The target was a tyrosine specific protein phosphatases domain-containing protein from Aeromonadaceae.

Its sequence was: MSSANTHPVWYLNTPKPGRLALTPCPGTKTVSLVDSLKQLSNNGAGAVISLTTAAELAEKNLTQLPELVTALGMRWLHLPVHEDEVPDLVCEDKWQANQVAMLTQLAHGKDVVIHCITGSGRTGLIAYRLLRALGVEPQQAREQIKAVRPNAFTLPEQDDYIKRLG

The starting minibinder was: GKEELKRLLAKVKKERAAFKEKYQALIRRAKAQGDFEAYRKLLKYYIKTRDAFGAFIKFLKKLIKAA

Predicted complex (target, then binder):
């Protein structure tokens, strides 16, 4: 596949038939928002977890992202985390509300896309949490994510967060 | 100067962390006690102030980049 006309995506195998797809925010690289989302859908994505805040999407002129995700037959799940932060109690409530939906996609062989802006820091936190929910051991989950996104868990607060999750 | 802005950014990030720790604890306590009015007021204030910290930190990062 030509990487010049594709949106960057890093796939992680899971204990279920579906994969995690870690990616920068669709529409922020050399591929348009629509084409980025079409690529993800065509490659088997069933859900898109957006960790970007509404303000971040507005700043990037990507406010159509949720509607386009839905129009392409994927489920949009919004768990906003501010840049360089970890999930707070508001984000935790959204996780609890959506956890079954995320895991069901993976169980049915659909990919779950996770993005923030760059697809590494905040994205790594939610990827870790999903792998842990699927029974992947803490060290293995950390290593799988860092292998594709070396900048994951580099902030002390982020490292502390995943340690607290166990 | 750029160095002063970086020191301010670090201070604000520390204040944000302390704010979030304090208010999440207060919100959890209000919820556990069934105090709906305190819970609602604290959560609304928390969200507003958290978002204000985020906006200010983003602004400071832009100033540092331009300096």
């Amino acid at each position: 596949m030509s990487s010049a006309n594709t949106h960057p995506v890093w796939y992680l195998n899971t204990p279920k038939p579906g994969r995690l797809a870690l990616t920068p925010c669709p529409g922020t690289k050399t591929v348009s928002l629509v084409d980025s989302l079409k690529q993800l859908s065509n490659n088997g994505a069933g859900a898109v977890i957006s960790l970007t805040t509404a303000a971040e999407l507005a700043e990037k002129n990507l406010t159509q992202l949720p509607e386009l995700v839905t129009a392409l037959g994927m489920r949009w799940l919004h768990l906003p985390v501010h840049e360089d932060e970890v999930p707070d109690l508001v984000c935790e409530d959204k996780w609890q509300a959506n956890q079954v939906a995320m895991l069901t996609q993976l169980a049915h062989g659909k990919d779950v896309v996770i993005h923030c802006i760059t697809g590494s820091g905040r994205t790594g936190l939610i990827a870790y949490r999903l792998l842990r929910a699927l029974g992947v051991e803490p060290q293995q989950a950390r290593e799988q994510i860092k292998a594709v996104r070396p900048n994951a868990f580099t902030l002390p607060e982020q490292d502390d967060y995943i340690k607290r999750l166990g | 100067g750029k160095e002063e802005l970086k020191r301010l950014l670090a201070k604000v990030k520390k204040e944000r962390a302390a704010f979030k720790e304090k208010y999440q604890a207060l919100i959890r306590r209000a919820k556990a006690q069934g105090d709906f009015e305190a819970y609602r007021k604290l959560l609304k204030y928390y969200i507003k102030t958290r978002d204000a910290f985020g906006a200010f930190i983003k602004f400071l990062k832009k100033l540092i980049k331009a300096a």

Every structure here, and every gain or loss in binding, came from computation, not measurement.

The first design made two edits to the binder, K to R at position 20 and R to H at position 50. K20, on the first helix, had formed a salt bridge with the target's E85. R50, on the second, had rested against target H82 and paired with D88. Together the edits were predicted to boost binding, and this design became the incumbent. R20 kept the bridge and also lay against E85, while H50 touched H82 and hydrogen-bonded to E85. Binder K13 gained a bridge to target D84. A closer fit around E85 may have helped, though this comparison could not separate the edits.

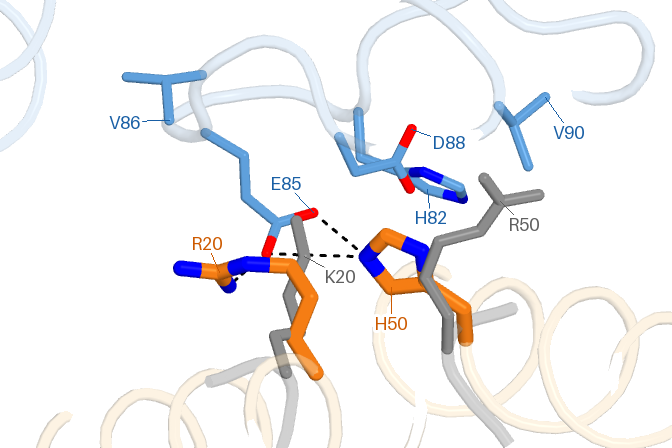
K to R at position 20 and R to H at position 50, with old side chains in gray, new ones in orange, and target residues including H82, E85 and D88 in blue. Here and below, any dashes link polar atoms that lie close in one sampled model; the description keeps to bonds found in a majority of the models.

Next came H to N at position 50, replacing the histidine that touched the target's H82 and E85. It came out behind in the prediction. The asparagine hydrogen-bonded to H82 but lost E85, and although binder R16 and R20 gained contacts, K13 and K62 lost their salt bridges. The smaller amide apparently could not span both target residues as the ring had.

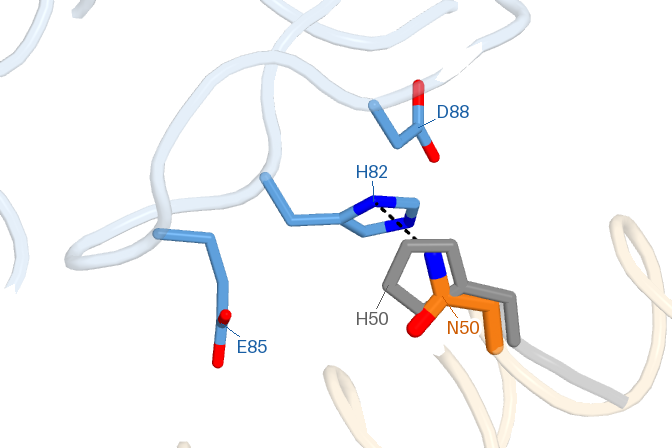
H to N at position 50, beside target H82, E85 and D88.

Another design combined R to Q at position 20 with K to H at position 58, on the second helix. The old residues had formed salt bridges with the target's E85 and E59, respectively. The pair was predicted to diminish binding sharply. No reliable bound arrangement emerged, so there were no new contacts to inspect. Giving up two positive charges opposite an acidic surface was a plausible cause.

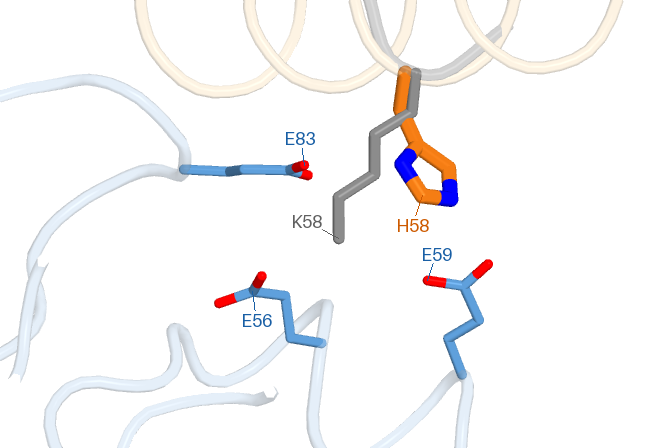
K to H at position 58, laid onto the earlier pose near target E56, E59 and E83.

The edit Y to A at position 39 removed a second-helix ring that had only grazed the target's D93. Predicted binding was essentially unchanged, and the incumbent stayed. The alanine made no lasting contact with the target, which suggested that this position contributed little to the interface.

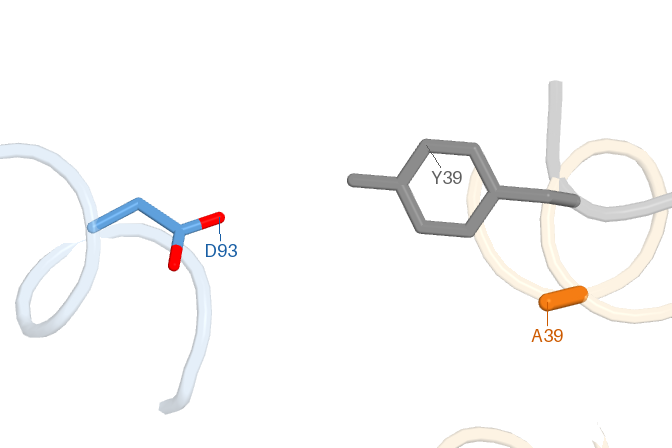
Y to A at position 39, with target D93.

Then came D to P at position 51, where the binder's aspartate had hydrogen-bonded to the target's H82. This was predicted to destabilize the complex severely, and the binder could not be placed with confidence. Proline cannot reproduce that side-chain bond, and its lack of a backbone amide hydrogen may also have disturbed the second helix.

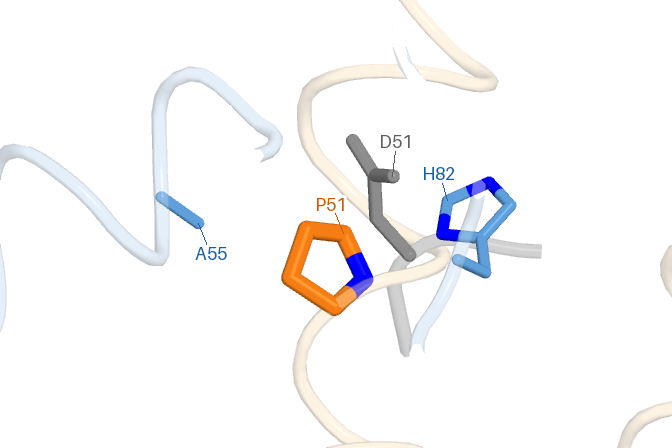
D to P at position 51, near target A55 and H82.

The following design paired R to F at position 16 with D to R at position 51. On the first helix, R16 had lain against the target's E85 in a salt bridge, while binder D51 had bonded to target H82. The design came out far behind in the prediction, without a dependable model of the complex. Each edit replaced a polar partner with very different chemistry, so either could have been responsible.

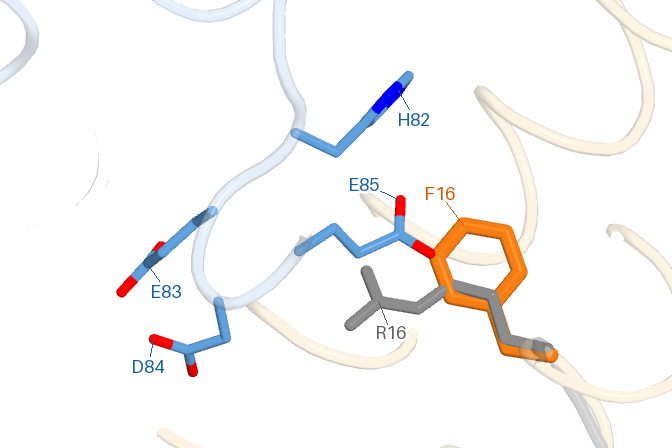
R to F at position 16, overlaid on the earlier pose beside target H82 through E85.

D to R at position 51 appeared again, now with R to K at position 20. At stake were the aspartate's bond to target H82 and the arginine's bridge to target E85. This binder was predicted to bind much more weakly, and its placement was uncertain. Lysine at position 20 had already bridged to E85 in the starting design, so suspicion fell mainly on position 51.

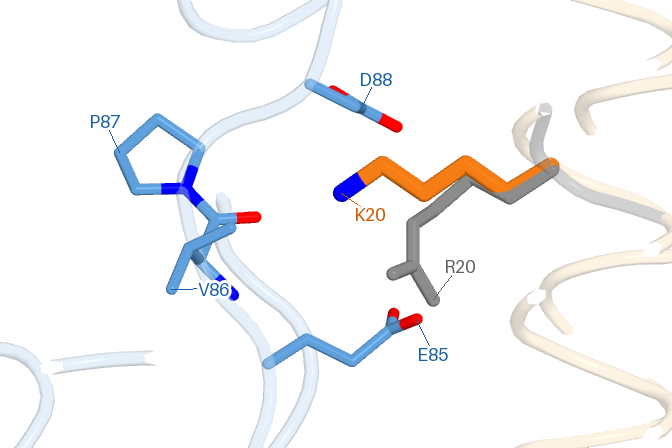
R to K at position 20, laid onto the earlier pose near target E85 through D88.

The next edits were Q to M at position 24 and K to N at position 58. Q24, on the first helix, had nestled against the target's D88 and L89 and hydrogen-bonded to the L89 backbone. K58 had paired with target E59. The combination was predicted to diminish binding. Methionine preserved the packing but lacked the hydrogen bond, and asparagine only brushed E59 and E83. Binder R20 traded its packing against E85 for bonds to the target backbone. The missing polar contacts probably mattered, though their separate costs were unknown.

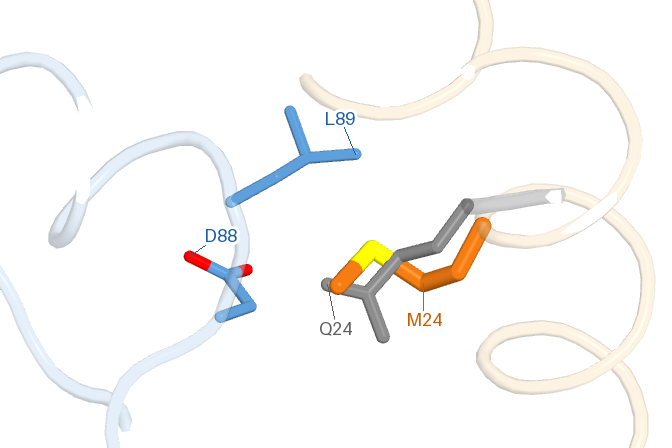
Q to M at position 24, against target D88 and L89.

One design joined R to H at position 16 to K to E at position 61. R16 had bridged to the target's E85, and K61, late in the second helix, to both E83 and D84. The edits were predicted to destabilize the complex greatly, leaving no trustworthy structure. A glutamate facing two target carboxylates would be expected to repel them, although the histidine could also have contributed.

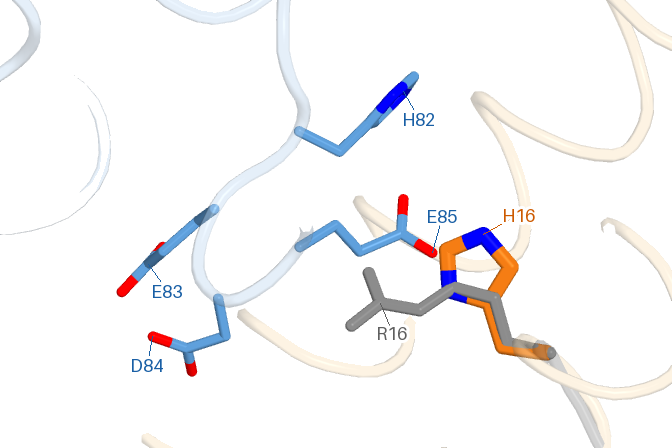
R to H at position 16, superimposed on the earlier pose with target H82 through E85.

I to V at position 27 came together with Y to N at position 46. The first helix's I27 had leaned on target L89. The second helix's Y46 had covered target D88 and V90 and hydrogen-bonded to D88. In the prediction this design fell far behind the incumbent, with no clear way of docking. Both side chains had shrunk, perhaps too much to cover the nonpolar patch formed by L89 and V90.

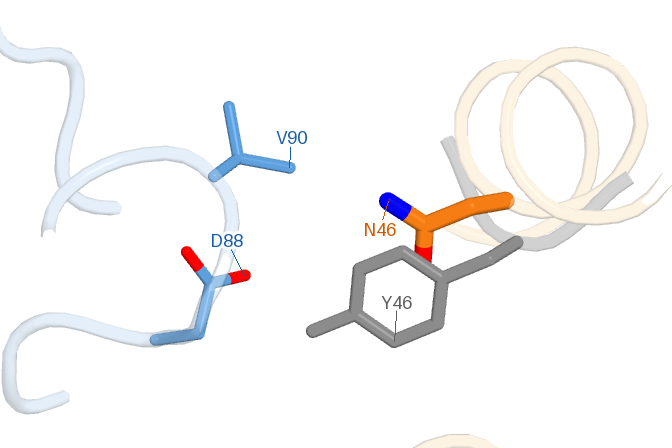
Y to N at position 46, laid onto the earlier pose beside target D88 and V90.

With D to Y at position 51, a large aromatic residue replaced the hydrogen-bonding partner of target H82. Binding was predicted to diminish steeply, and no convincing complex was found. Tyrosine suits a helix better than proline does, so the result pointed to a need for the aspartate's own size or charge.

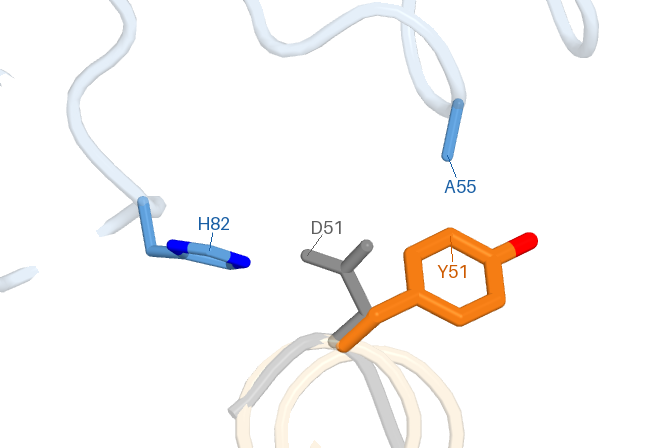
D to Y at position 51, overlaid on the earlier pose near target A55 and H82.

Next were R to M at position 20, which had bridged to target E85, and I to L at position 47, which had pressed against target V90 from the second helix. The design was predicted to bind far more weakly, and its position on the target was unresolved. Methionine cannot form a salt bridge, which offered one explanation, but leucine's different branching might also have spoiled the fit.

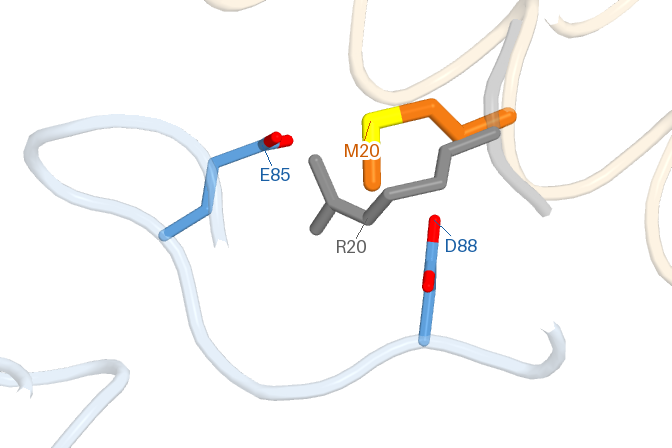
R to M at position 20, placed on the earlier pose with target E85 and D88.

D to R at position 51 was then tested alone, again removing the aspartate that bonded to target H82. It was predicted to destabilize the complex strongly, and yielded no credible docking. This edit was therefore enough to account for the large losses in the two paired designs that contained it. Even against an acidic target, the value of a positive charge seemed to depend on where it sat.

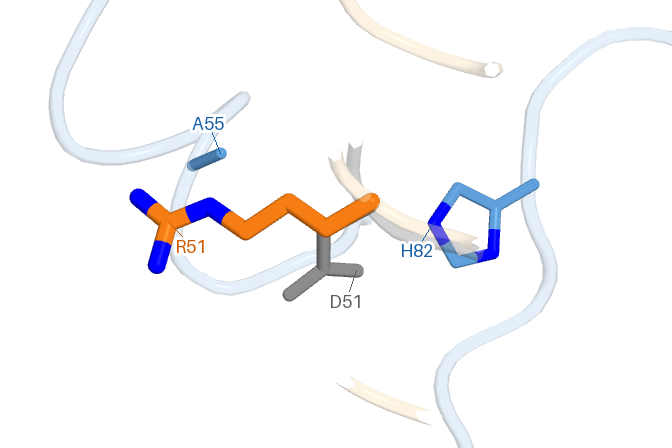
D to R at position 51, laid onto the earlier pose beside target A55 and H82.

Another pairing was H to L at position 50 and K to R at position 61. H50 had touched the target's H82 and bonded to E85, and K61 had bridged to target E83 and D84. This design came out well behind in the prediction, a large loss. Arginine retained both bridges, but leucine touched only H82. Binder K13 and K62 lost their bridges, and Q24 slipped off target D88. Leucine's inability to make a side-chain hydrogen bond seemed the likelier cause, though it was not tested alone.

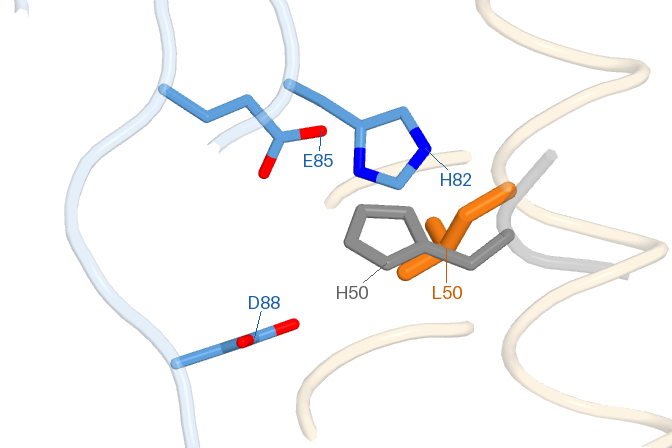
H to L at position 50, among target H82, E85 and D88.

The edit F to K at position 59 changed a second-helix residue that had made no consistent contact with the target. The design was predicted to bind more tightly and became the incumbent. The lysine made no regular contact either, but binder R20 gained hydrogen bonds to the backbone of target V86 and P87, and binder K58 gained a bridge to target E83. Direct contacts at position 59 did not explain the gain. Added positive charge or a small shift of the helices might have.

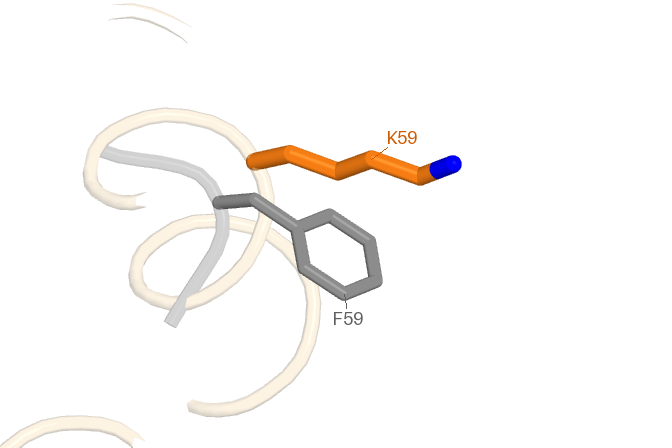
F to K at position 59, with no target residue close enough to draw.

On that background came R to Y at position 16 and Y to M at position 23, both on the first helix. R16 had paired with the target's E85, whereas Y23 had had no regular target partner. The edits were predicted to diminish binding greatly, and the bound arrangement was uncertain. A ring may have fitted poorly at position 16, or Y23 may have supported the binder's own fold.

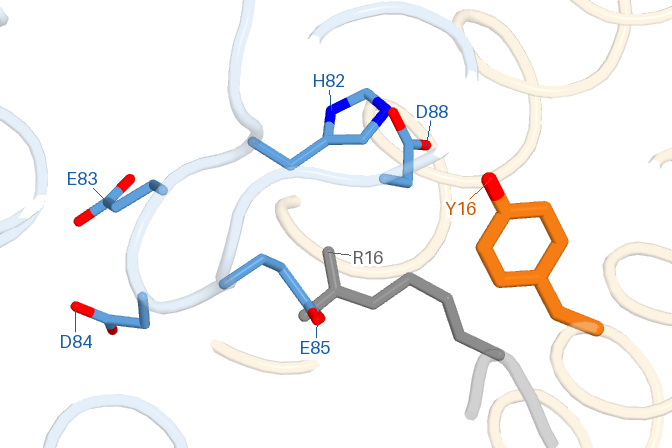
R to Y at position 16, near target H82 through E85 and D88.

H to R at position 50 restored the starting residue. In this incumbent, the histidine had rested on the target's H82 and hydrogen-bonded to both E85 and D88. The reversion was predicted to bind much more weakly. Arginine still touched H82 and recovered its bridge to D88, but it missed E85, and binder R20 lost its backbone bonds and its packing against D88. This single edit showed histidine's predicted advantage, which probably lay in reaching E85 while leaving room for R20.

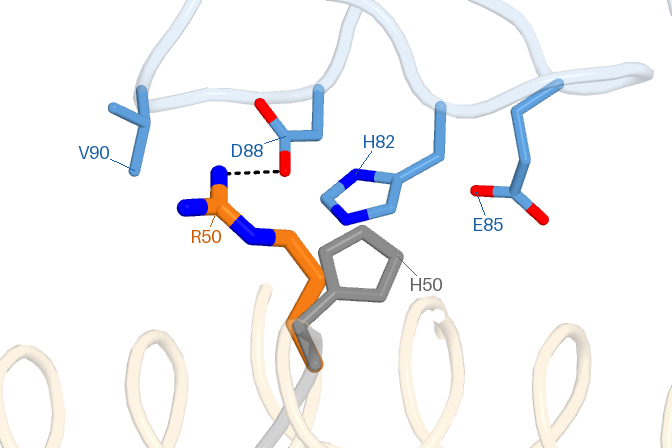
H to R at position 50, with target H82, E85, D88 and V90.

Then R to V at position 16 was combined with K to S at position 58. R16 had formed a salt bridge with the target's E85, and K58 with its E59 and E83. The design came out ahead in the prediction and became the incumbent. Valine only skimmed E85, and serine scarcely reached E59. Binder H50 gained a hydrogen bond to target H82, while R20 lost its packing against D88. The contacts explained this poorly. Exposed salt bridges often contribute little, and shorter side chains may have let the central contacts settle, but neither edit could be credited alone.

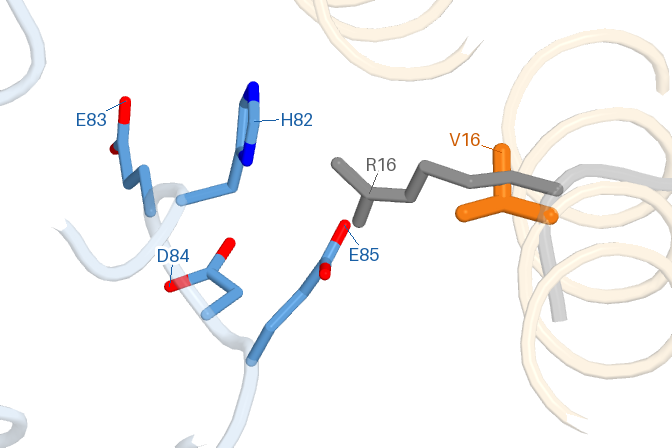
R to V at position 16, beside target H82 through E85.

That design was the best overall. It carried V16, R20, H50, S58 and K59, had a confidently modelled interface, and was predicted to bind far more tightly than the starting binder.

Its sequence was: GKEELKRLLAKVKKEVAAFREKYQALIRRAKAQGDFEAYRKLLKYYIKTHDAFGAFISKLKKLIKAA

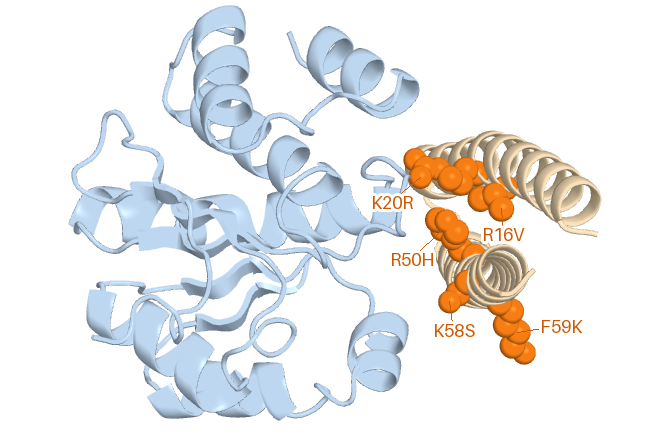
The whole final complex, with the target in pale blue, the binder in pale orange, and side chains that differ from the start as orange spheres.

What the predictions favored was a binder fitted to the target's acidic loop, from H82 to D88. At its center they preferred histidine at position 50, bonding to target H82 and E85, and aspartate at position 51, also bonding to H82. Around these, the best design placed positive side chains: R20 against target E85 and the V86 backbone, K13 against D84, K61 against E83 and D84, and K62 against E59. Binder Q24 and Y46 combined hydrogen bonding with packing along target D88 to V90, while the binder's nonpolar I27 and I47 covered L89 and V90. Support for these surrounding positions was less direct, resting on modelled contacts and paired edits.

The predictions argued against proline, tyrosine or arginine at position 51, and against asparagine, leucine or arginine at position 50. More tentatively, they disfavored a neutral residue at 20, an acid at 61, a ring at 16, and smaller side chains at 27 and 46. They did not require every salt bridge: small neutral residues were favored together at 16 and 58, with the central hydrogen bonds and the neighboring nonpolar packing left intact.